# Editing a helical minibinder against an Actinotalea sulfate transporter

The target was a sulfate transporter from Actinotalea, possibly a single domain of it.

Target sequence: MELQPATGVDPPAVDLDPTPGGAAVGPPPLPPAQPVPVESVPSVDEFAGSVTVTRQDDHVVVLLVGEIDVEMKDELFDALQEAARHGVAVRVDCGAVTFIDSTGISGLAWLANLAAEVPCLVAVPPVMYELLQLTGMDHVFRFAT

Starting 76-residue binder: SIEGKIISFAKRLPKIIKLFDEGKYEEAFKEANELTLEAKKEARKYKEIKEVYKELKEILQGVKILALKIAIAKNN

Computed backbone of the complex, before any changes:
């Protein structure tokens, strides 16, 4: 069973191409001299996942967006550790999560162990909530809309 | 080839189901994750694979959820 044990066994290494800032090229490209229709791309990677940590006055918000899976494992775990280090209440905004797997669930369980207070999961999508229930993790969080 | 890549993904589904049928739910779960990520990489490169990936990840998510439910039922 690939249900993560309660003790954090390292998940398999994520085969990500860790390009900081993604396509972080230098200054914005100049418009081409020719009248070539240029989509204002780079194309949005609709399969990307992201995590952002923002400190508020009395809590920290962890914003999860997109596909939260093994591909962003290191980024996710680093962010969750950062959030817990503030020593205040942690709210995880899940409303923009489109997909989450065992890596994402493991990260949230790890956060629950690190955080000073019971973390609050906000706007959890139904499929994500079902996964939390199946793993027994729904009991280690508070939930809000 | 695009066709060859899609056939490759399709060939792995029966292998995952076989692991499931053999009661090897942890292995099936791991293989489903690996297939999802491989298809995701190809979907970024080839738009023809994007629609395949969208369908495939939902199928594989269902397999993973079912494996979890079976494991919970075995402990009851």

The target site combined acidic loops (Asp45, Glu46, Glu67, Asp69, Glu71, Asp101), hydrophobic loop residues (Phe47, Val70, Phe99) and a helical surface (Ser102, Ile105, Leu131, Leu134, Thr135). Binder helices 2 and 3 lay against it.

All structures and binding effects described here were computed, not measured. Each step edited the template, meaning the best binder so far, and was compared with it.

## Step 1. K64E and L68I

In helix 3, Lys64 grazed target Phe99 and Asp101, while Leu68 packed against target Leu134. Predicted binding was sharply reduced, and the template stayed. No reliable pose emerged. Repulsion from target Asp101 or a poorly fitting isoleucine could have contributed, but the edits were not separated.

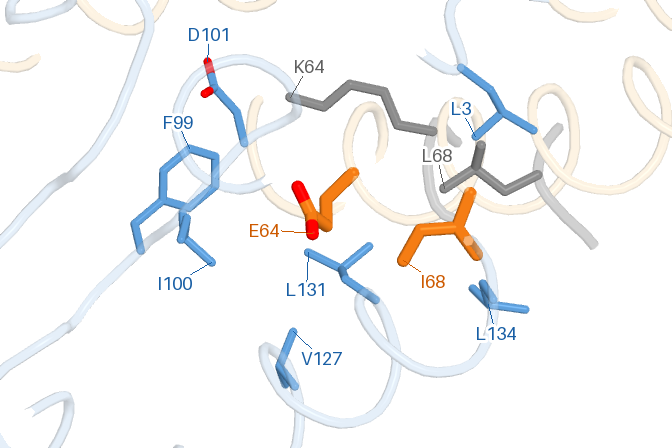
K64E and L68I overlaid on the earlier pose near target Phe99, Asp101 and Leu134, with old side chains gray, new ones orange and target residues blue. In every panel, a dashed line is a polar contact in that particular model; a bond that most other predictions lack is treated as absent in the text.

## Step 2. R44W

Arg44, in helix 2, packed against target Asp45 and formed salt bridges with it and target Glu71. The variant ranked far lower and was dropped. It had no dependable pose, leaving the cause uncertain, though the bulky indole may have fitted poorly.

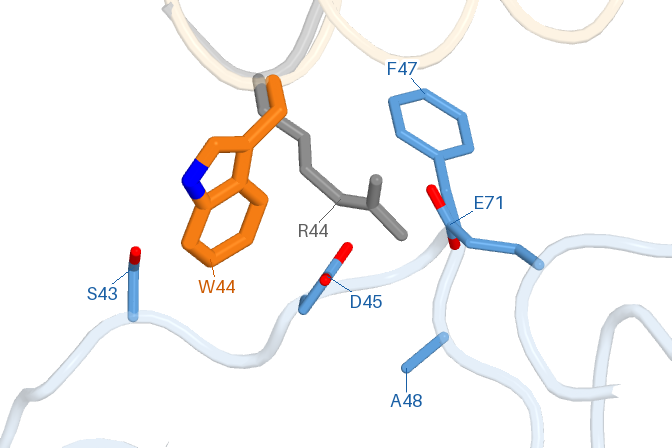
R44W overlaid on the earlier pose near target Asp45, Phe47 and Glu71.

## Step 3. E58I

Glu58, in helix 3, had no lasting target contact. The variant came out far ahead in the prediction and became the template. The pose shifted, but Ile58 also lacked steady contacts, so these offered no explanation. Removing a negative charge near an acidic site may have helped.

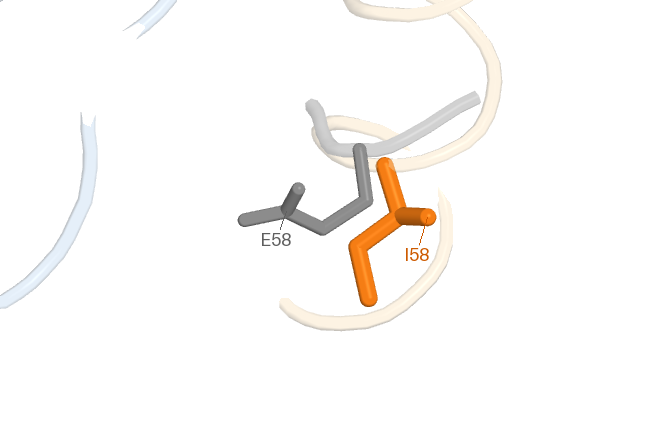
E58I with the old binder overlaid on the new pose and no target residue close enough to draw.

## Step 4. R44M

Arg44 bridged target Asp45 and Glu71. Methionine was predicted to be very harmful and was not kept. The binder could not be placed with confidence, so the effects of lost charge and altered shape could not be distinguished.

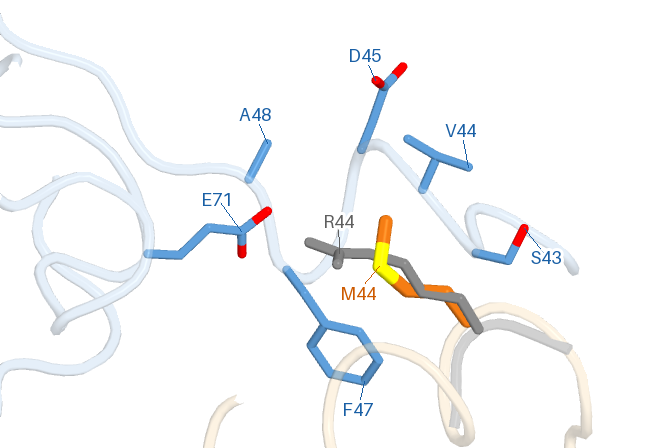
R44M near target Asp45, Phe47 and Glu71.

## Step 5. K40R

Lys40, in helix 2, hydrogen-bonded to the backbone of target Phe47, packed against that residue and formed salt bridges with target Glu67, Asp69 and Glu71. The edit was expected to reduce affinity greatly and was discarded. No reliable pose remained. Since arginine preserved the charge, the site probably also required lysine's compact tip.

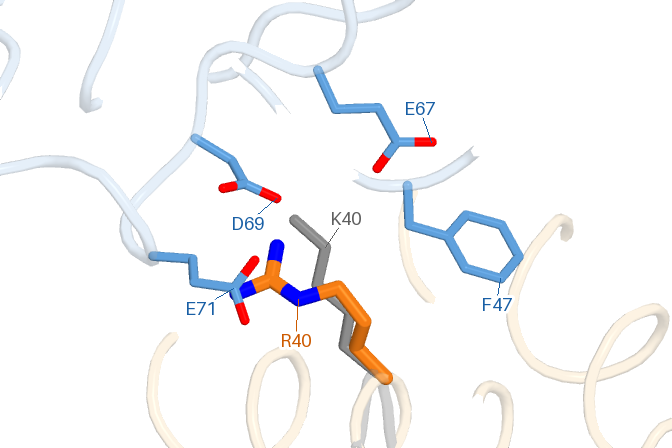
K40R overlaid on the earlier pose near target Phe47, Glu67, Asp69 and Glu71.

## Step 6. K69L

Lys69, in helix 3, hydrogen-bonded to the backbone of target Leu134. Predicted binding was greatly improved, and the edit joined the template. Leu69 packed against target Leu134 and Thr135, suggesting that this patch favored nonpolar contact. Elsewhere, binder Thr36 reached target Val70, while binder Lys40 and Tyr53 lost their polar bonds to target Glu67.

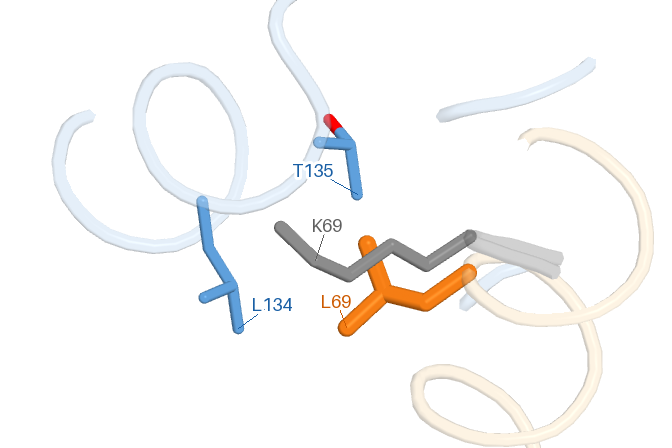
K69L beside target Leu134 and Thr135.

## Step 7. K40F

Lys40 still bonded to the target's Phe47 backbone, Asp69 and Glu71. The variant fell far behind in the prediction and was set aside. Its pose was unresolved. Phenylalanine could supply neither the side-chain hydrogen bond nor the charge, reinforcing the inference that lysine specifically suited this position.

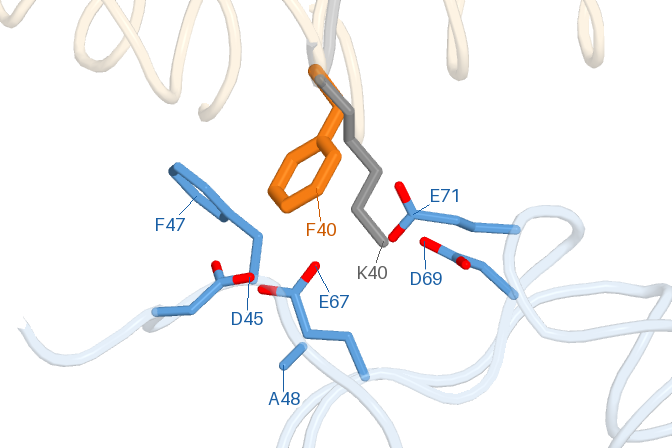
K40F overlaid on the earlier pose near target Phe47, Asp69 and Glu71.

## Step 8. N33S

Asn33, in helix 2, rested against target Val70. Serine ranked much lower, leaving the template in place. Ser33 was probably too short to maintain the contact, and binder Thr36 also lost target Val70. Binder Lys40 and Tyr53 regained their bonds to target Glu67, which evidently did not compensate.

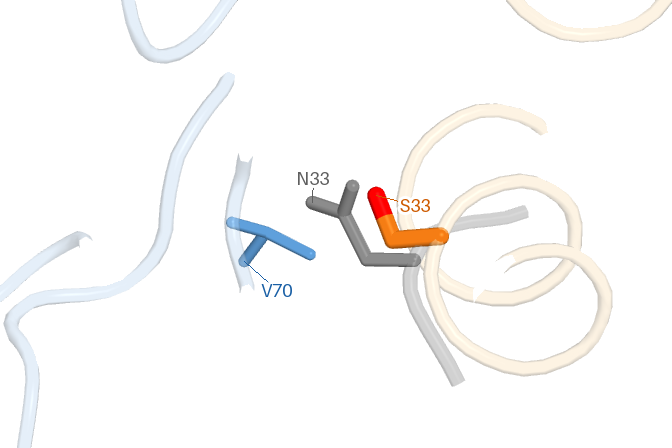
N33S beside target Val70.

## Step 9. K57M and L68Q

In helix 3, Lys57 formed a salt bridge with target Glu67 and touched target Phe99, while Leu68 lay against target Ser102 and Ile105. The pair was predicted to be strongly harmful and was rejected. No trustworthy pose was found. Either losing the salt bridge or making a packing residue polar could have been responsible.

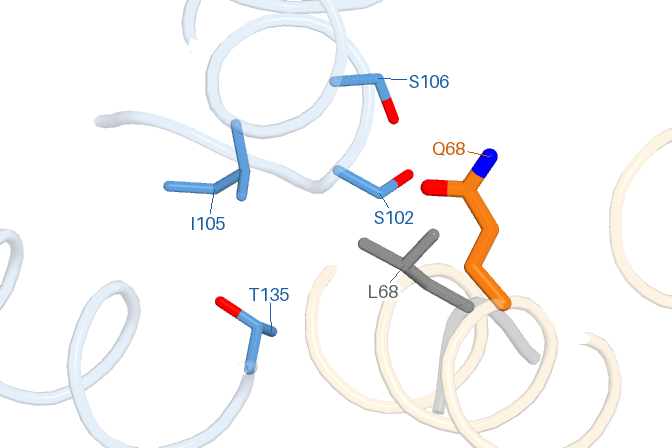
L68Q overlaid on the earlier pose near target Ser102, Ile105, Ser106 and Thr135.

## Step 10. K11E and F29E

Lys11, in helix 1, had no steady target contact, and Phe29, in helix 2, only brushed target Ser102. Together the edits were expected to enhance affinity, and both entered the template. In a shifted pose, Glu29 hydrogen-bonded to target Ser102, Glu11 made no steady contact, and binder Leu69 lost target Thr135. The new bond was a plausible cause, although neither edit was tested alone.

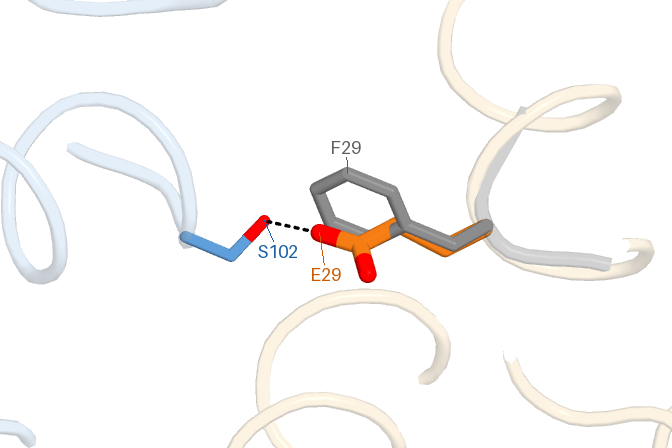
F29E beside target Ser102, with the old binder overlaid on the new pose.

## Step 11. I72Y

Ile72, late in helix 3, packed against target Thr135. Predicted binding was essentially unchanged, so isoleucine stayed. The pose shifted, Tyr72 touched both Thr135 and Met137 of the target, and binder Leu68 reached target Ser106. This edge apparently accepted a larger side chain without rewarding it.

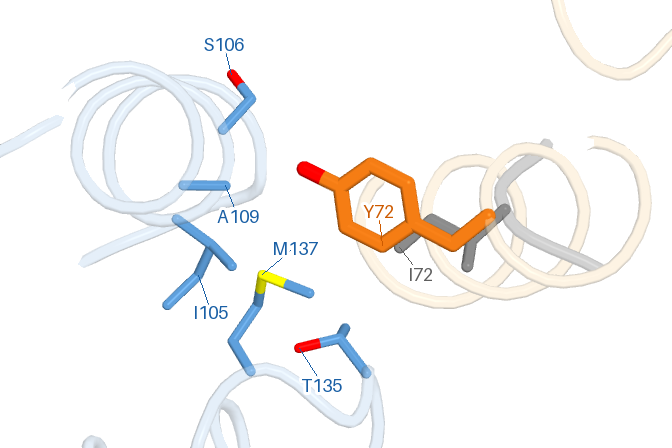
I72Y near target Ser106, Thr135 and Met137.

## Step 12. R44Y and Q61K

Arg44 paired with target Asp45 and Glu71. Gln61, in helix 3, touched target Phe99 and Asp101 and hydrogen-bonded to the backbone of target Ile100. The variant ranked far lower and was dropped. In a different pose, Tyr44 only skimmed target Phe47, while Lys61 bridged to target Glu67 and touched target Phe99. Losing the backbone bond may have mattered, but neither edit could be blamed alone.

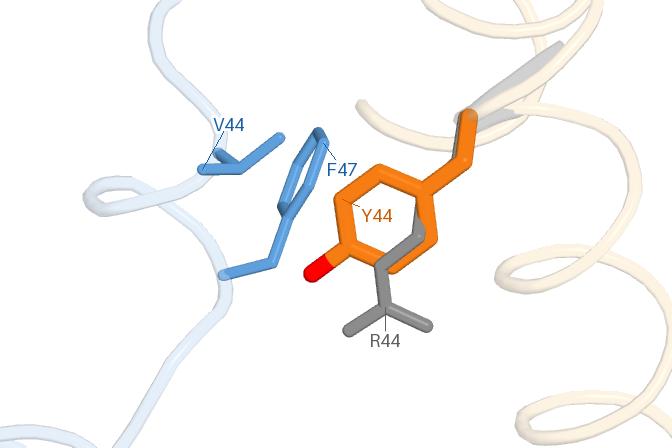
R44Y near target Val44 and Phe47, with the old binder overlaid on the new pose.

## Step 13. I2T

Ile2, in the binder's N-terminal loop, had no persistent target contact. The edit was predicted to be harmless but brought no gain and was not retained. The pose shifted, and Thr2 likewise made no steady contact, consistent with a peripheral position.

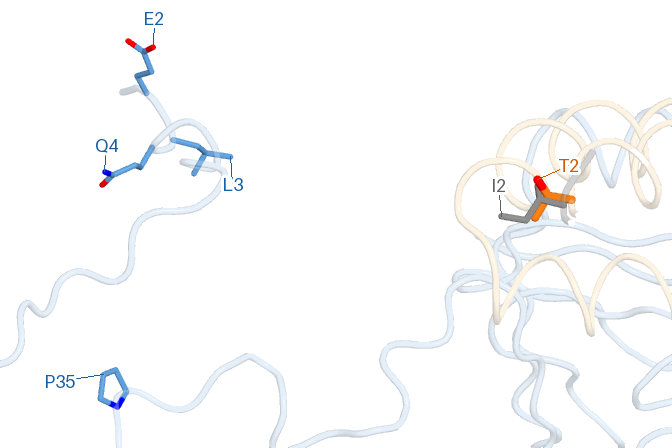
I2T near target Glu2, Leu3, Gln4 and Pro35.

## Step 14. R44F

Arg44 again held salt bridges to target Asp45 and Glu71. Phenylalanine came out about level in the prediction, and the template kept arginine. In a shifted pose, Phe44 packed against target Asp45. The salt bridges thus appeared dispensable in this template, and lost charge alone was an incomplete explanation for the earlier results at this position.

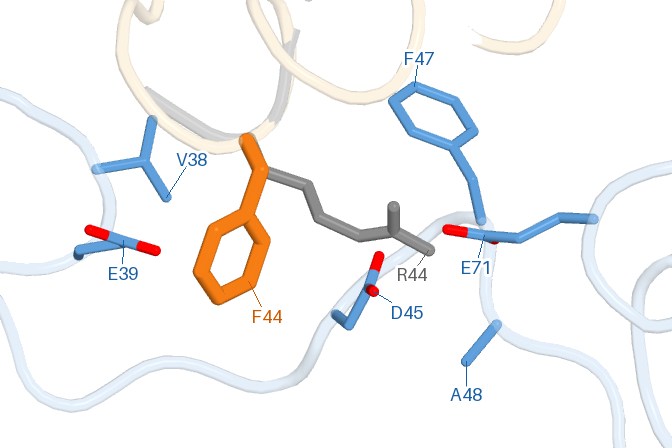
R44F near target Asp45, Phe47 and Glu71.

## Step 15. E51R

Glu51, in helix 3, had no stable target contact. The variant ranked about the same and was not adopted. Despite a shift in pose, Arg51 found no steady partner, suggesting that added positive charge was not useful in itself.

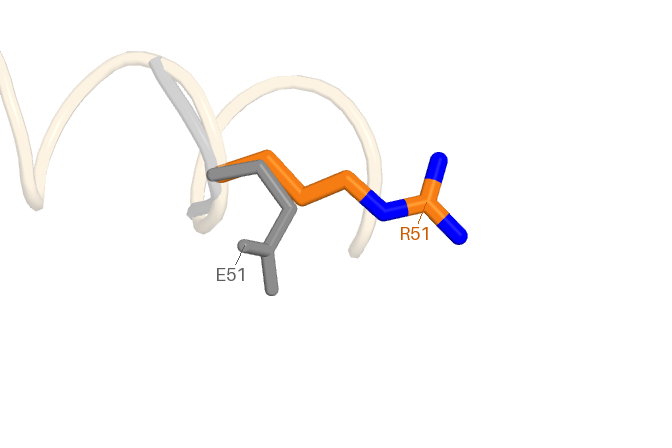
E51R with the old binder overlaid on the new pose and no target residue close enough to draw.

## Step 16. K47L and I65V

In helix 3, Lys47 lacked steady target contacts, while Ile65 packed against target Ser102 and Leu131. Predicted binding was reduced, and the template stayed. In a different pose, Leu47 grazed target Val44 and Val65 had no lasting contact. Valine may have been too short, although the edits were not separated.

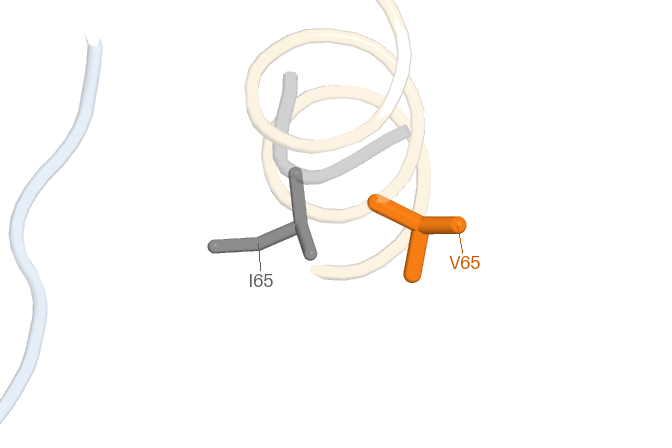
I65V with the old binder overlaid on the new pose and no target residue close enough to draw.

## Final design and the target's preferences

The best design, from step 10, carried K11E, F29E, E58I and K69L. It ranked far higher than the start, with a confidently predicted interface.

Final sequence: SIEGKIISFAERLPKIIKLFDEGKYEEAEKEANELTLEAKKEARKYKEIKEVYKELKIILQGVKILALLIAIAKNN

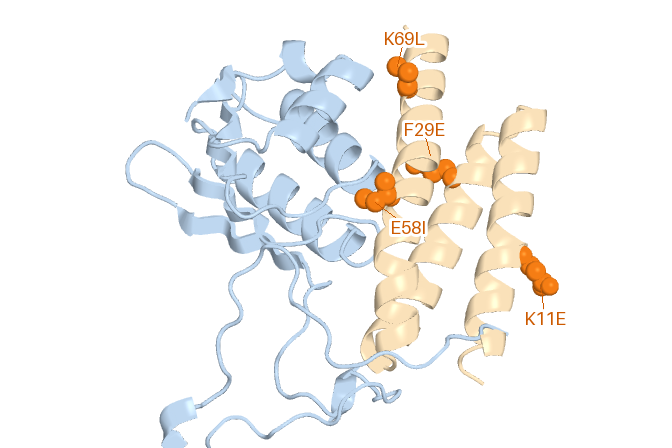
The final complex, with the target pale blue, the binder pale orange and side chains differing from the start as orange spheres.

At the target's acidic loops, the predictions favored lysine at binder position 40, bonded to the target's Phe47 backbone, Asp69 and Glu71. Binder Lys50 and Lys54 paired with target Glu46, Lys57 with target Glu67, and Lys64 with target Asp101. Position 44 accepted arginine or, in the final template, phenylalanine.

Nonpolar side chains were favored along helix 3. In the final model, binder Ile58 touched target Phe99, while Ile65, Leu68, Leu69 and Ile72 covered the target's helical surface. Binder Asn33, Thr36 and Leu37 packed against target Val70. Binder Glu29 and Gln61 supplied hydrogen bonds to the target's Ser102 and Ile100 backbone, respectively, though neither was tested alone.

The predictions argued against replacing binder Lys40, even with arginine, shortening Asn33, or placing tryptophan or methionine at position 44. They also disfavored the original charged residues at binder positions 58 and 69. Edits at 57, 61, 64, 65 and 68 ranked lower only as parts of pairs, so the case for preserving those residues was less certain.